# Tuning a nanobody against an FCP1 homology domain-containing protein

Our target is an FCP1 homology domain-containing protein from Bacteroidota.

Here is the target sequence: MLIFLDIDGVMVQGSSWKSVESLSDGFYKFSPRAVLGLQEIISGTKASIILTTSHKNRFTPKQWKVIFHNRGIDVSSIEKLQTRKIYPNRKEEILTWHKRHKNIKDFVIIDDDKSLNGLPEELKKKLILTNSSIGLTSENALQAIKVLKPKKWKNTIIKSLSV

And here is the starting nanobody, numbered sequentially rather than by an antibody scheme: DVQLVESGGGLVQPGGSLRLSCAASGRTSSIIEMGWFRQAPGKEREFIGAINTVDGSTYYALSEKGRFTISRDNSKNTLYLQMNSLRPEDTAVYYCAADVYIFGSRKWLDYWGQGTLVTVSS

The predicted pose of the binder on its target:
């Protein structure tokens, strides 16, 4: 299970950007509400993070894992969404990834970029749009858990067949 | 906190059809997945299929040969089971279930309806 995670307007409120302090690791403090929401998603689903943020290339995945840990977010894996285009837009980055990973069904996209409403319906169903001035909310987090929900009763199918 | 009430059960002839309903009430916004189960006399409870409450995706027990279809009316918080080509072996109590994620407690809870009886007999 994968979370495509933006930071600006999601983990950090866009309208309050100038008032946001940095921690000693050199990156912005996350909104307490957004931290709580992301903790709930990870706890409920055990999802890994793929960073889509414009900041993604400022740090290595190992450094990003420490940055998230310092903000109270522990996750098994953090990777960066890779692009080969010089000036990619977010929609095309996600579409390119999806074309290469059509067998991966269990993911959610958390972003404030309204241009993502132009995604194909298959991907748009995976999209959680935040309000950039508010960031990630508990309602957004519950919707993400709903999209990522593990098939709880799939194991019941397997057990009844194996006997 | 979540209540589930099944309806639509009854007596039907072999080859017939029935549609079961499950009305959800209470904290329905916390429901993540809903499903149908059945229990025949002297048997263990058997999974039929489930639906995600957000994207409407479904999955079924492998033993279901395409005779049963799950759907949901989001506006009414109602889960449906359409059963076609019914056989005497389908005689069971049919249960609705809901899986709920509890914010703050970071745990999953199951809620069950009381069941509705389906009898397939000549």
């Amino acid at each position: 299970m994968l979370i495509f995670l933006d930071i600006d307007g999601v983990m950090v409120q866009g309208s309050s950007w100038k008032s946001v302090e940095s921690l000693s690791d050199g990156f912005y403090k996350f909104s307490p509400r957004a931290v709580l929401g992301l903790q709930e998603i990870i706890s409920g689903t055990k999802a890994s993070i793929i960073l889509t943020t414009s900041h993604k290339n400022r740090f290595t995945p190992k450094q990003w894992k420490v940055i998230f840990h310092n903000r109270g977010i522990d996750v098994s894996s953090i990777e960066k969404l890779q692009t080969r285009k010089i000036y990619p837009n977010r929609k095309e980055e996600i579409l390119t990834w999806h074309k290469r990973h059509k067998n991966i069904k269990d993911f959610v996209i958390i972003d404030d970029d309204k241009s993502l409403n132009g995604l194909p319906e298959e991907l748009k169903k995976k999209l959680i749009l935040t309000n950039s001035s508010i960031g990630l909310t508990s309602e957004n987090a519950l919707q993400a858990i709903k999209v990522l929900k593990p098939k709880k009763w799939k194991n019941t199918i397997i057990k009844s067949l194996s006997v | 906190d979540v209540q589930l009430v099944e309806s639509g059960g009854g007596l039907v002839q072999p080859g017939g059809s029935l549609r079961l309903s499950c009305a959800a009430s209470g904290r329905t916004s916390s429901i993540i997945e809903m499903g149908w189960f059945r229990q025949a006399p002297g048997k263990e409870r058997e999974f039929i299929g489930a639906i995600n409450t957000v994207d409407g995706s479904t999955y079924y027990a492998l033993s279901e040969k395409g005779r049963f279809t799950i759907s949901r009316d989001n506006s009414k918080n109602t889960l449906y089971l359409q059963m076609n080509s019914l056989r005497p072996e389908d005689t069971a109590v049919y249960y609705c279930a809901a899986d709920v994620y509890i914010f703050g407690s970071r745990k999953w809870l199951d809620y069950w309806g009381q069941g509705t009886l389906v009898t397939v007999s000549s």

Every structure and effect on binding we discuss is a computed prediction, presumably reasonable but never measured.

## Round 1: I32L/Y101D

I32L/Y101D is predicted to render the binder far less potent than the starting design. Originally, I32 in CDR1 rests against target I145, K146 and K149, while Y101 in CDR3 hydrogen-bonds to target E40 and covers G44 and I145. The mutant cannot be placed reliably. Trading a ring for a negative charge near E40 looks costly, but we cannot separate the two mutations. The starting design remains the current lead.

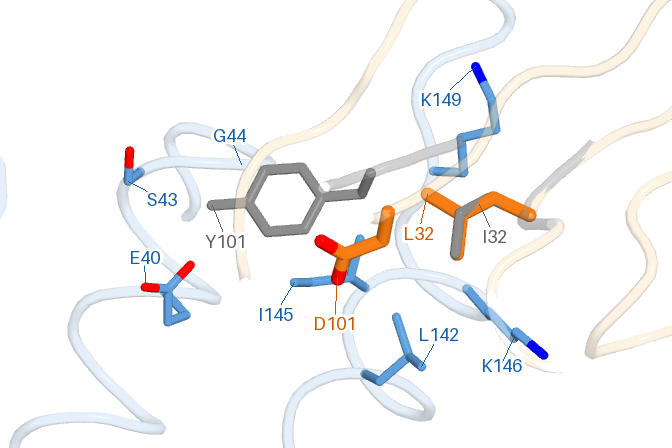
I32L/Y101D is laid onto the earlier pose, with old side chains gray, new ones orange, and target residues, including E40, I145 and K149, blue. The close-ups each come from a single predicted structure, whose polar contacts are dashed; only those that persist from model to model count as bonds in the text.

## Round 2: E33D/Y101H

Modeling suggests that, upon E33D/Y101H, the binder loses affinity. In the current lead, E33 in CDR1 forms a salt bridge with target K149 and touches W153. Aspartate keeps the charge with less reach, and histidine offers a smaller ring than tyrosine. Either might fall short of its partners, though we have no trustworthy pose to check.

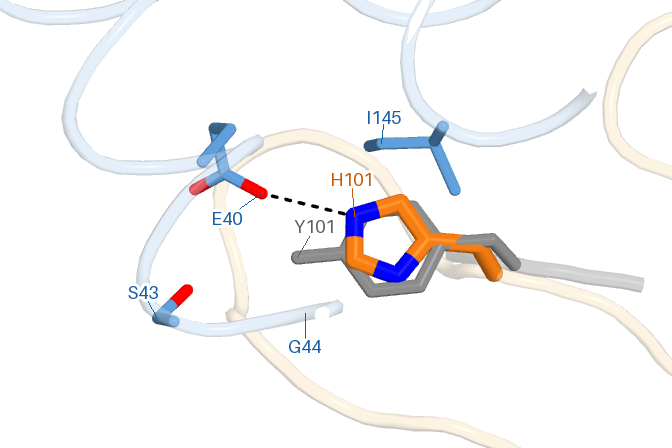
Y101H is shown with target E40, S43, G44 and I145.

## Round 3: I32V

I32V is likely beneficial for binding, relative to the current lead. Valine, one carbon smaller, stays against target K146 and K149 and lets go of I145. A lost contact hardly explains a gain; perhaps the smaller side chain lets CDR1 settle more comfortably. We carry I32V forward.

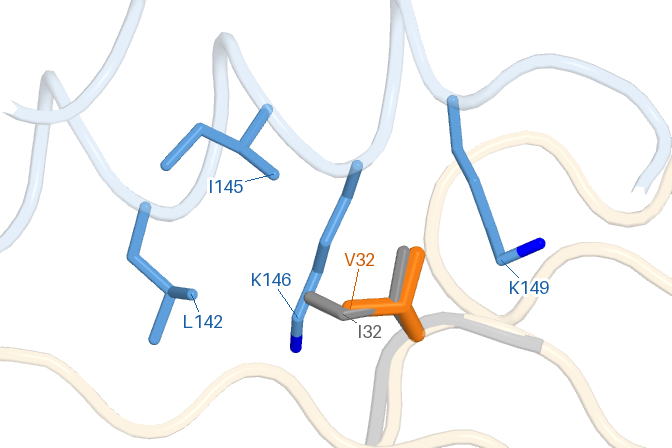
I32V appears beside target I145, K146 and K149.

## Round 4: Y101H

Y101H alone is predicted to make the binder far less potent. Tyrosine hydrogen-bonds to both the side chain and backbone of target E40 and lies over G44 and I145. With histidine, no convincing complex emerges. This time the mutation is isolated, and we can infer that a shorter, more polar ring serves this helical surface poorly.

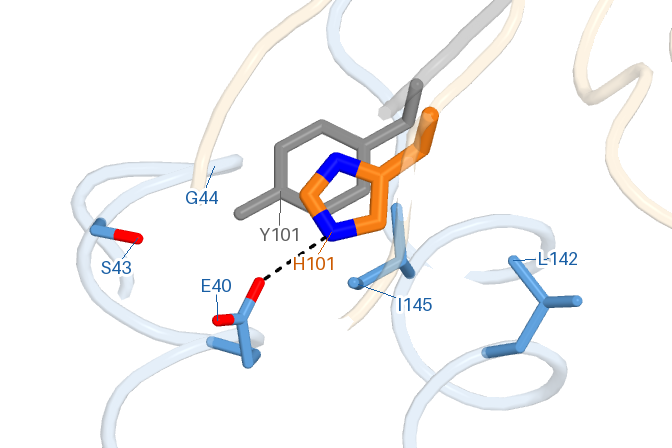
Y101H is drawn among target E40, G44, L142 and I145.

## Round 5: E33F/V54E

Upon E33F/V54E, modeling suggests a large loss of affinity. Phenylalanine cannot make the salt bridge from binder E33 to target K149, and glutamate puts a charge where V54, in CDR2, leans on target K146. You might expect a lysine to welcome glutamate, but its hydrocarbon stem also suits valine. The mutant's placement is uncertain, and either mutation could be responsible.

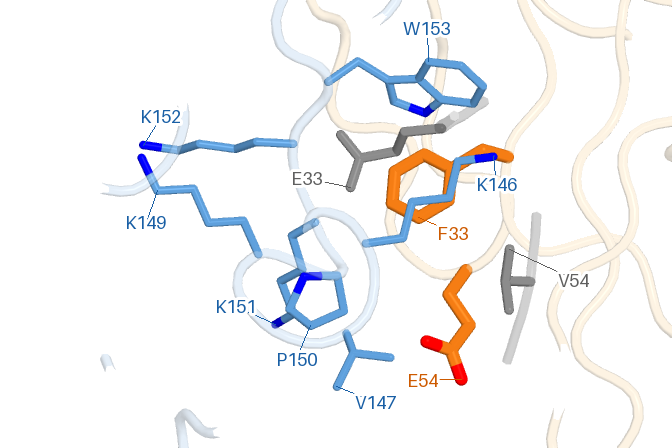
E33F/V54E is shown with target K146, K149 and W153.

## Round 6: V32W/R106Q

V32W/R106Q is likely very detrimental to binding. The tryptophan adds contacts with target I145 and P150, including a hydrogen bond to the P150 backbone, and binder D55 gains a salt bridge to target K149. However, binder S29 and V54 both come away from target K146.

Meanwhile in CDR3, R106 had a salt bridge to target E40 and a hydrogen bond to Q39, whereas glutamine only touches S43. The new contacts apparently cannot pay for these losses.

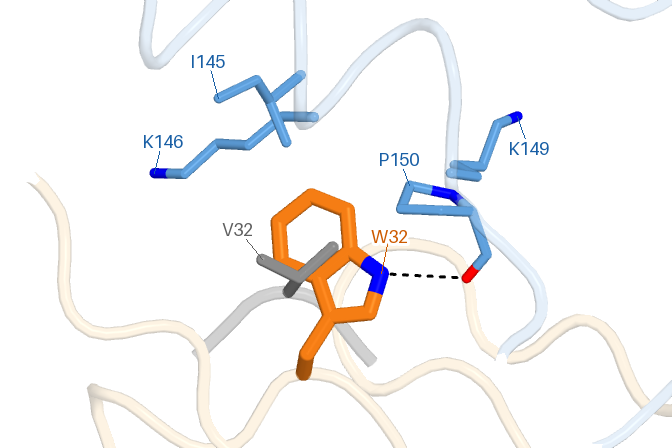
V32W appears with target I145, K146, K149 and P150.

## Round 7: R106N

R106N renders the binder less potent, by prediction. Like glutamine, asparagine keeps only the contact with target S43, giving up Q39 and E40. Its CDR3 neighbors loosen too: Y101 loses its hydrogen bond to the target E40 backbone, and W108 leaves target G44. Arginine's length and charge probably help anchor the loop.

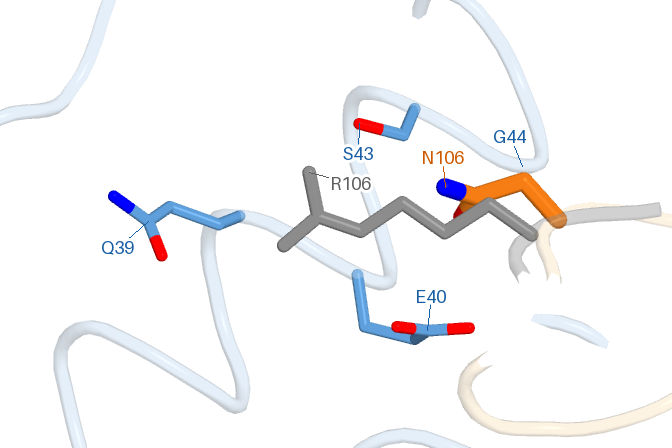
R106N is drawn beside target Q39, E40 and S43.

## Round 8: I31E/G35S

Modeling suggests that the binder loses much of its affinity upon I31E/G35S. Both positions are in CDR1, where I31 hydrogen-bonds through its backbone to target K146 and G35 just grazes target W153. These contacts explain little, and the mutant has no dependable pose. Serine might crowd W153, or glutamate might unsettle the loop.

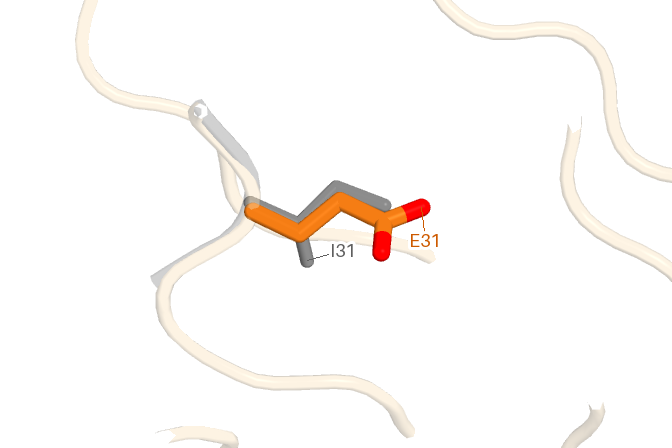
I31E is shown with no target residue close enough to draw.

## Round 9: Y59N/Y101N

Relative to the current lead, Y59N/Y101N is likely to harm binding severely. Y59 in CDR2 lies along target K151, W153 and K154 and hydrogen-bonds to the W153 backbone, while binder Y101 covers target G44 and I145. The mutant finds no clear binding mode. Asparagine presumably offers too little surface, although we cannot divide the loss between the sites.

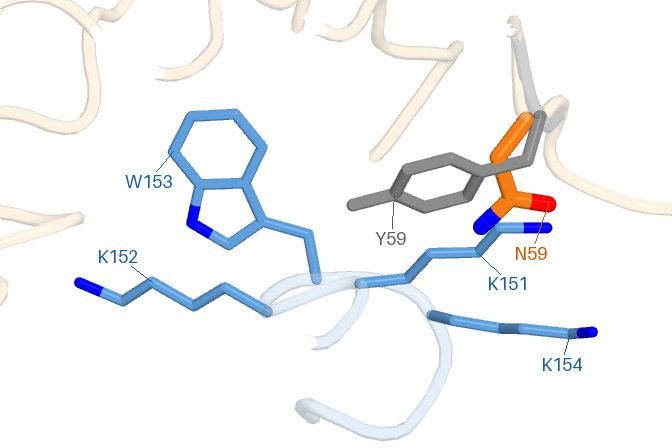
Y59N is laid onto the earlier pose, beside target K151, K152, W153 and K154.

## Round 10: N52R/D99R

N52R/D99R is predicted to render the binder more potent. Before, N52 in CDR2 hydrogen-bonds to the target K146 backbone, and D99 in CDR3 forms salt bridges with target K149 and K152. Now the pose shifts: R52 lies against target K149, and R99 hydrogen-bonds to the target K151 backbone while touching W153. Binder D110 also loses its salt bridge to target K152.

Charge pairing cannot explain a gain from putting arginines beside lysines. Perhaps long side chains fit this loop better, but neither mutation is tested alone. Both join the current lead.

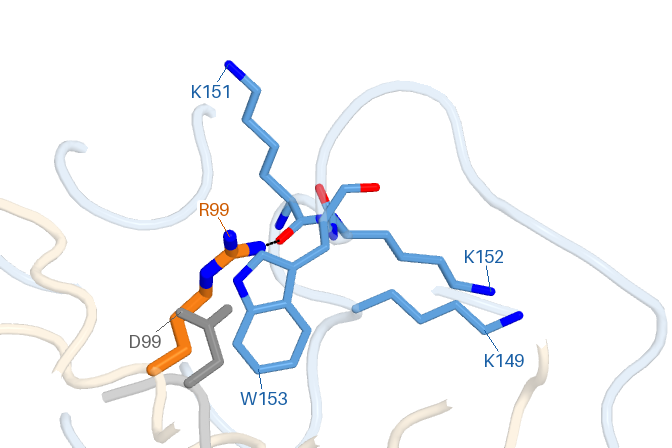
D99R appears with target K149, K151, K152 and W153.

## Round 11: F103S

Upon F103S, the binder is modeled to lose affinity. F103 in CDR3 spreads across target E40, S138, A141, L142 and I145, whereas serine scarcely reaches E40. The likely cost is leaving a largely hydrophobic patch uncovered. Binder R52 also ends up near the like charge of target K149, which may add to the penalty.

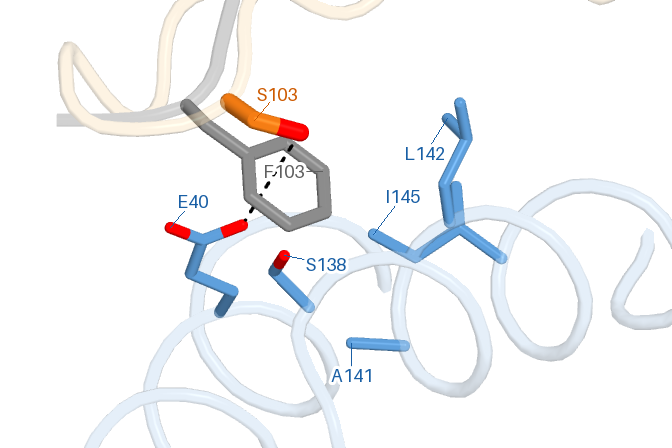
F103S is shown with target E40, S138, A141, L142 and I145.

## Round 12: S29F

S29F is likely neutral for binding. This CDR1 position hydrogen-bonds to target K146 through its backbone, and phenylalanine keeps that bond without adding any contact. That is probably why such a different side chain matters so little. The current lead keeps its serine.

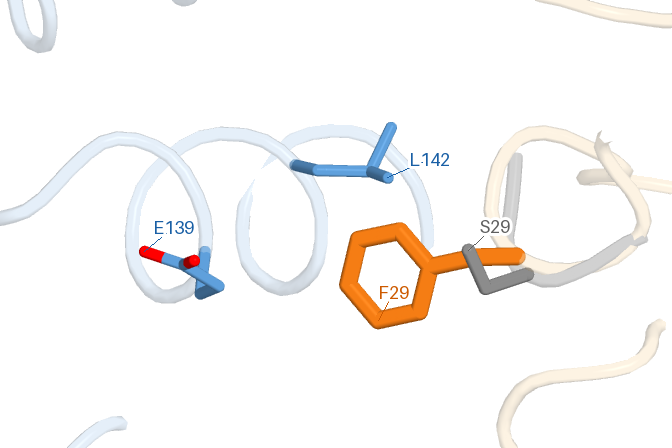
S29F is drawn with target E139 and L142.

## Round 13: R106L

R106L is expected to leave the binder far less potent. In the current lead, R106 still pairs with target E40, hydrogen-bonds to Q39 and touches S43. Leucine offers neither charge nor side-chain hydrogen bonds, and the predicted complex becomes unreliable. As with asparagine, the lesson seems to be that this polar stretch of helix favors a long, positive partner.

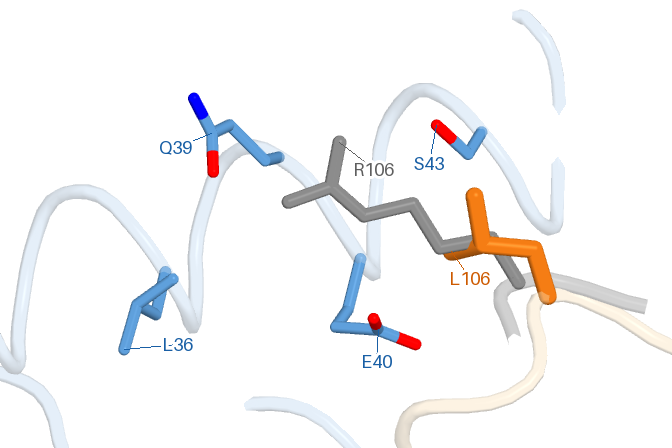
R106L appears beside target L36, Q39, E40 and S43.

## Round 14: F103L/W108D

Modeling suggests that, upon F103L/W108D, the binder gains affinity. Leucine keeps target E40 and S138 but releases A141, L142 and I145. Further along CDR3, W108 had touched target G44, I145 and P150; aspartate replaces all that with a salt bridge to K149. Elsewhere, binder I31 and E33 gain hydrogen bonds to target K146 and K152, respectively, while binder Y101 loses its hydrogen bonds to target E40.

The new charge pair may outweigh the lost packing, but the credit belongs to the mutations together. We carry both forward.

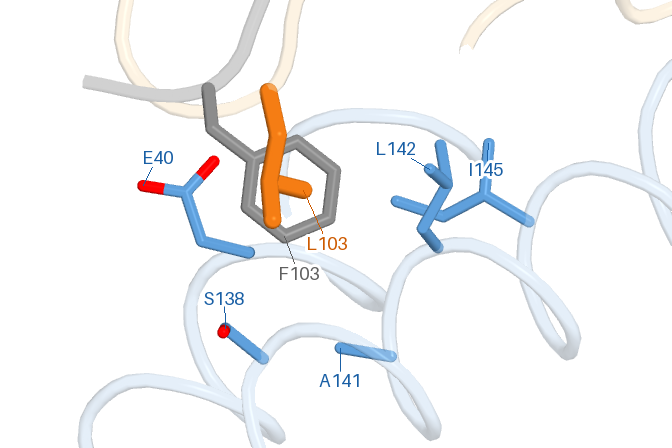
F103L is shown among target E40, S138, L142 and I145.

## Round 15: Y59L

Y59L is likely detrimental to binding, relative to the current lead. Leucine still reaches target K154 but loses tyrosine's contacts with K151 and W153, including the hydrogen bond to the W153 backbone. Binder A50 also slips off W153. Hydrophobicity alone seems insufficient here, where tyrosine supplies both a broad ring and a hydroxyl.

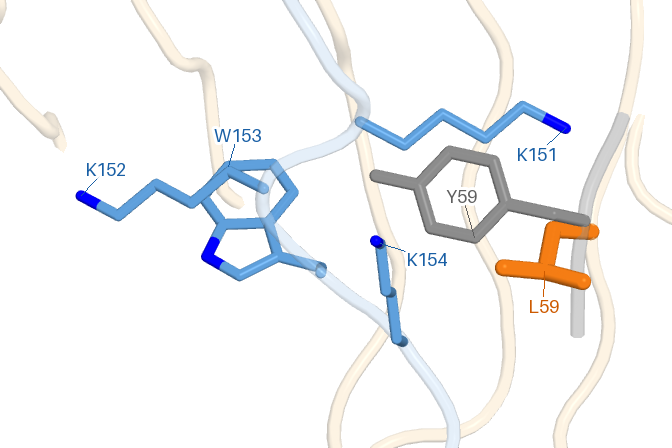
Y59L is drawn with target K151, W153 and K154.

## Round 16: D55N

D55N is predicted to render the binder far less potent. D55 in CDR2 touches target K125, and asparagine keeps its shape while removing its charge. No credible pose results. Attraction to this lysine-rich surface may matter, but the current lead shows no salt bridge here, so the contact does not explain the size of the loss.

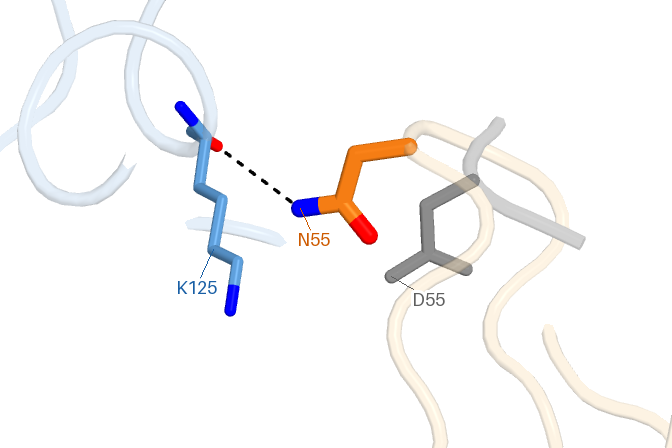
D55N appears next to target K125.

## Round 17: D108G

Upon D108G, modeling suggests a steep fall in affinity. Glycine removes the salt bridge to target K149 and may make CDR3 floppier, and the binder no longer takes up a well-defined position. This supports a real contribution from the aspartate, though it does not tell us which mutation drove round 14.

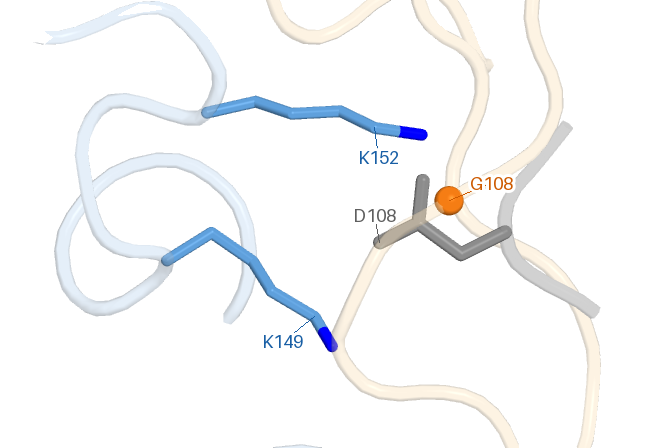
D108G is laid onto the earlier pose, with target K149 and K152.

## Round 18: R99Y

R99Y is likely beneficial for binding. In the current lead, R99 touches target K152 and W153 and hydrogen-bonds to the P150 backbone, but it sits close to the positive charge of K149. Tyrosine gives up the hydrogen bond and stays against K152 and W153. It plausibly preserves the useful bulk while relieving the repulsion, and we keep it.

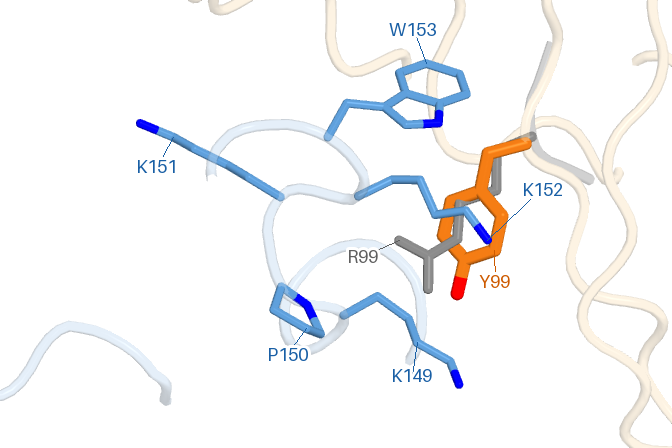
R99Y is shown with target K149, K152 and W153.

## I32V/N52R/D99Y/F103L/W108D together

Our best design overall carries I32V/N52R/D99Y/F103L/W108D. It is predicted to bind far better than the start, with a confidently modeled interface.

Here is its sequence: DVQLVESGGGLVQPGGSLRLSCAASGRTSSIVEMGWFRQAPGKEREFIGAIRTVDGSTYYALSEKGRFTISRDNSKNTLYLQMNSLRPEDTAVYYCAAYVYILGSRKDLDYWGQGTLVTVSS

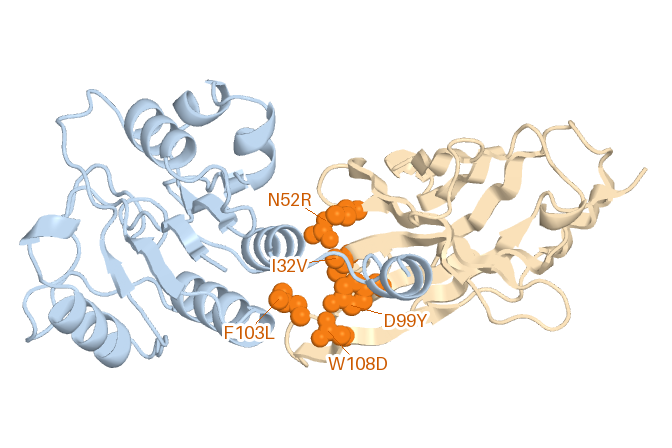
The whole final complex shows the target in pale blue, the binder in pale orange, and side chains that differ from the start as orange spheres.

So what does this target want from a binder? Along its lysine-rich loop, from K149 to K154, the predictions favor aromatic surface and well-placed acids. Binder F37, F47, A50, Y59, A97 and Y99 surround target W153, with tyrosine preferred over leucine at 59 and over arginine at 99. Binder D108 and D110 pair with target K149 and K152, while binder E33 and R52 hydrogen-bond to the loop's backbone.

On the target's helices, the predictions favor arginine at binder position 106, facing target E40, and tyrosine at 101, over target G44 and I145. They also favor a sizable hydrophobic residue at binder 103, a compact valine at 32, and aspartate at 55, near target K125.

They argue against removing the charge at binder 55, 106 or 108, shrinking the tyrosines at 59 and 101, or putting a small polar residue at 103. And they caution against choosing by charge alone: beside the same target lysines, the best predicted design has an acid at 108 and a neutral ring at 99.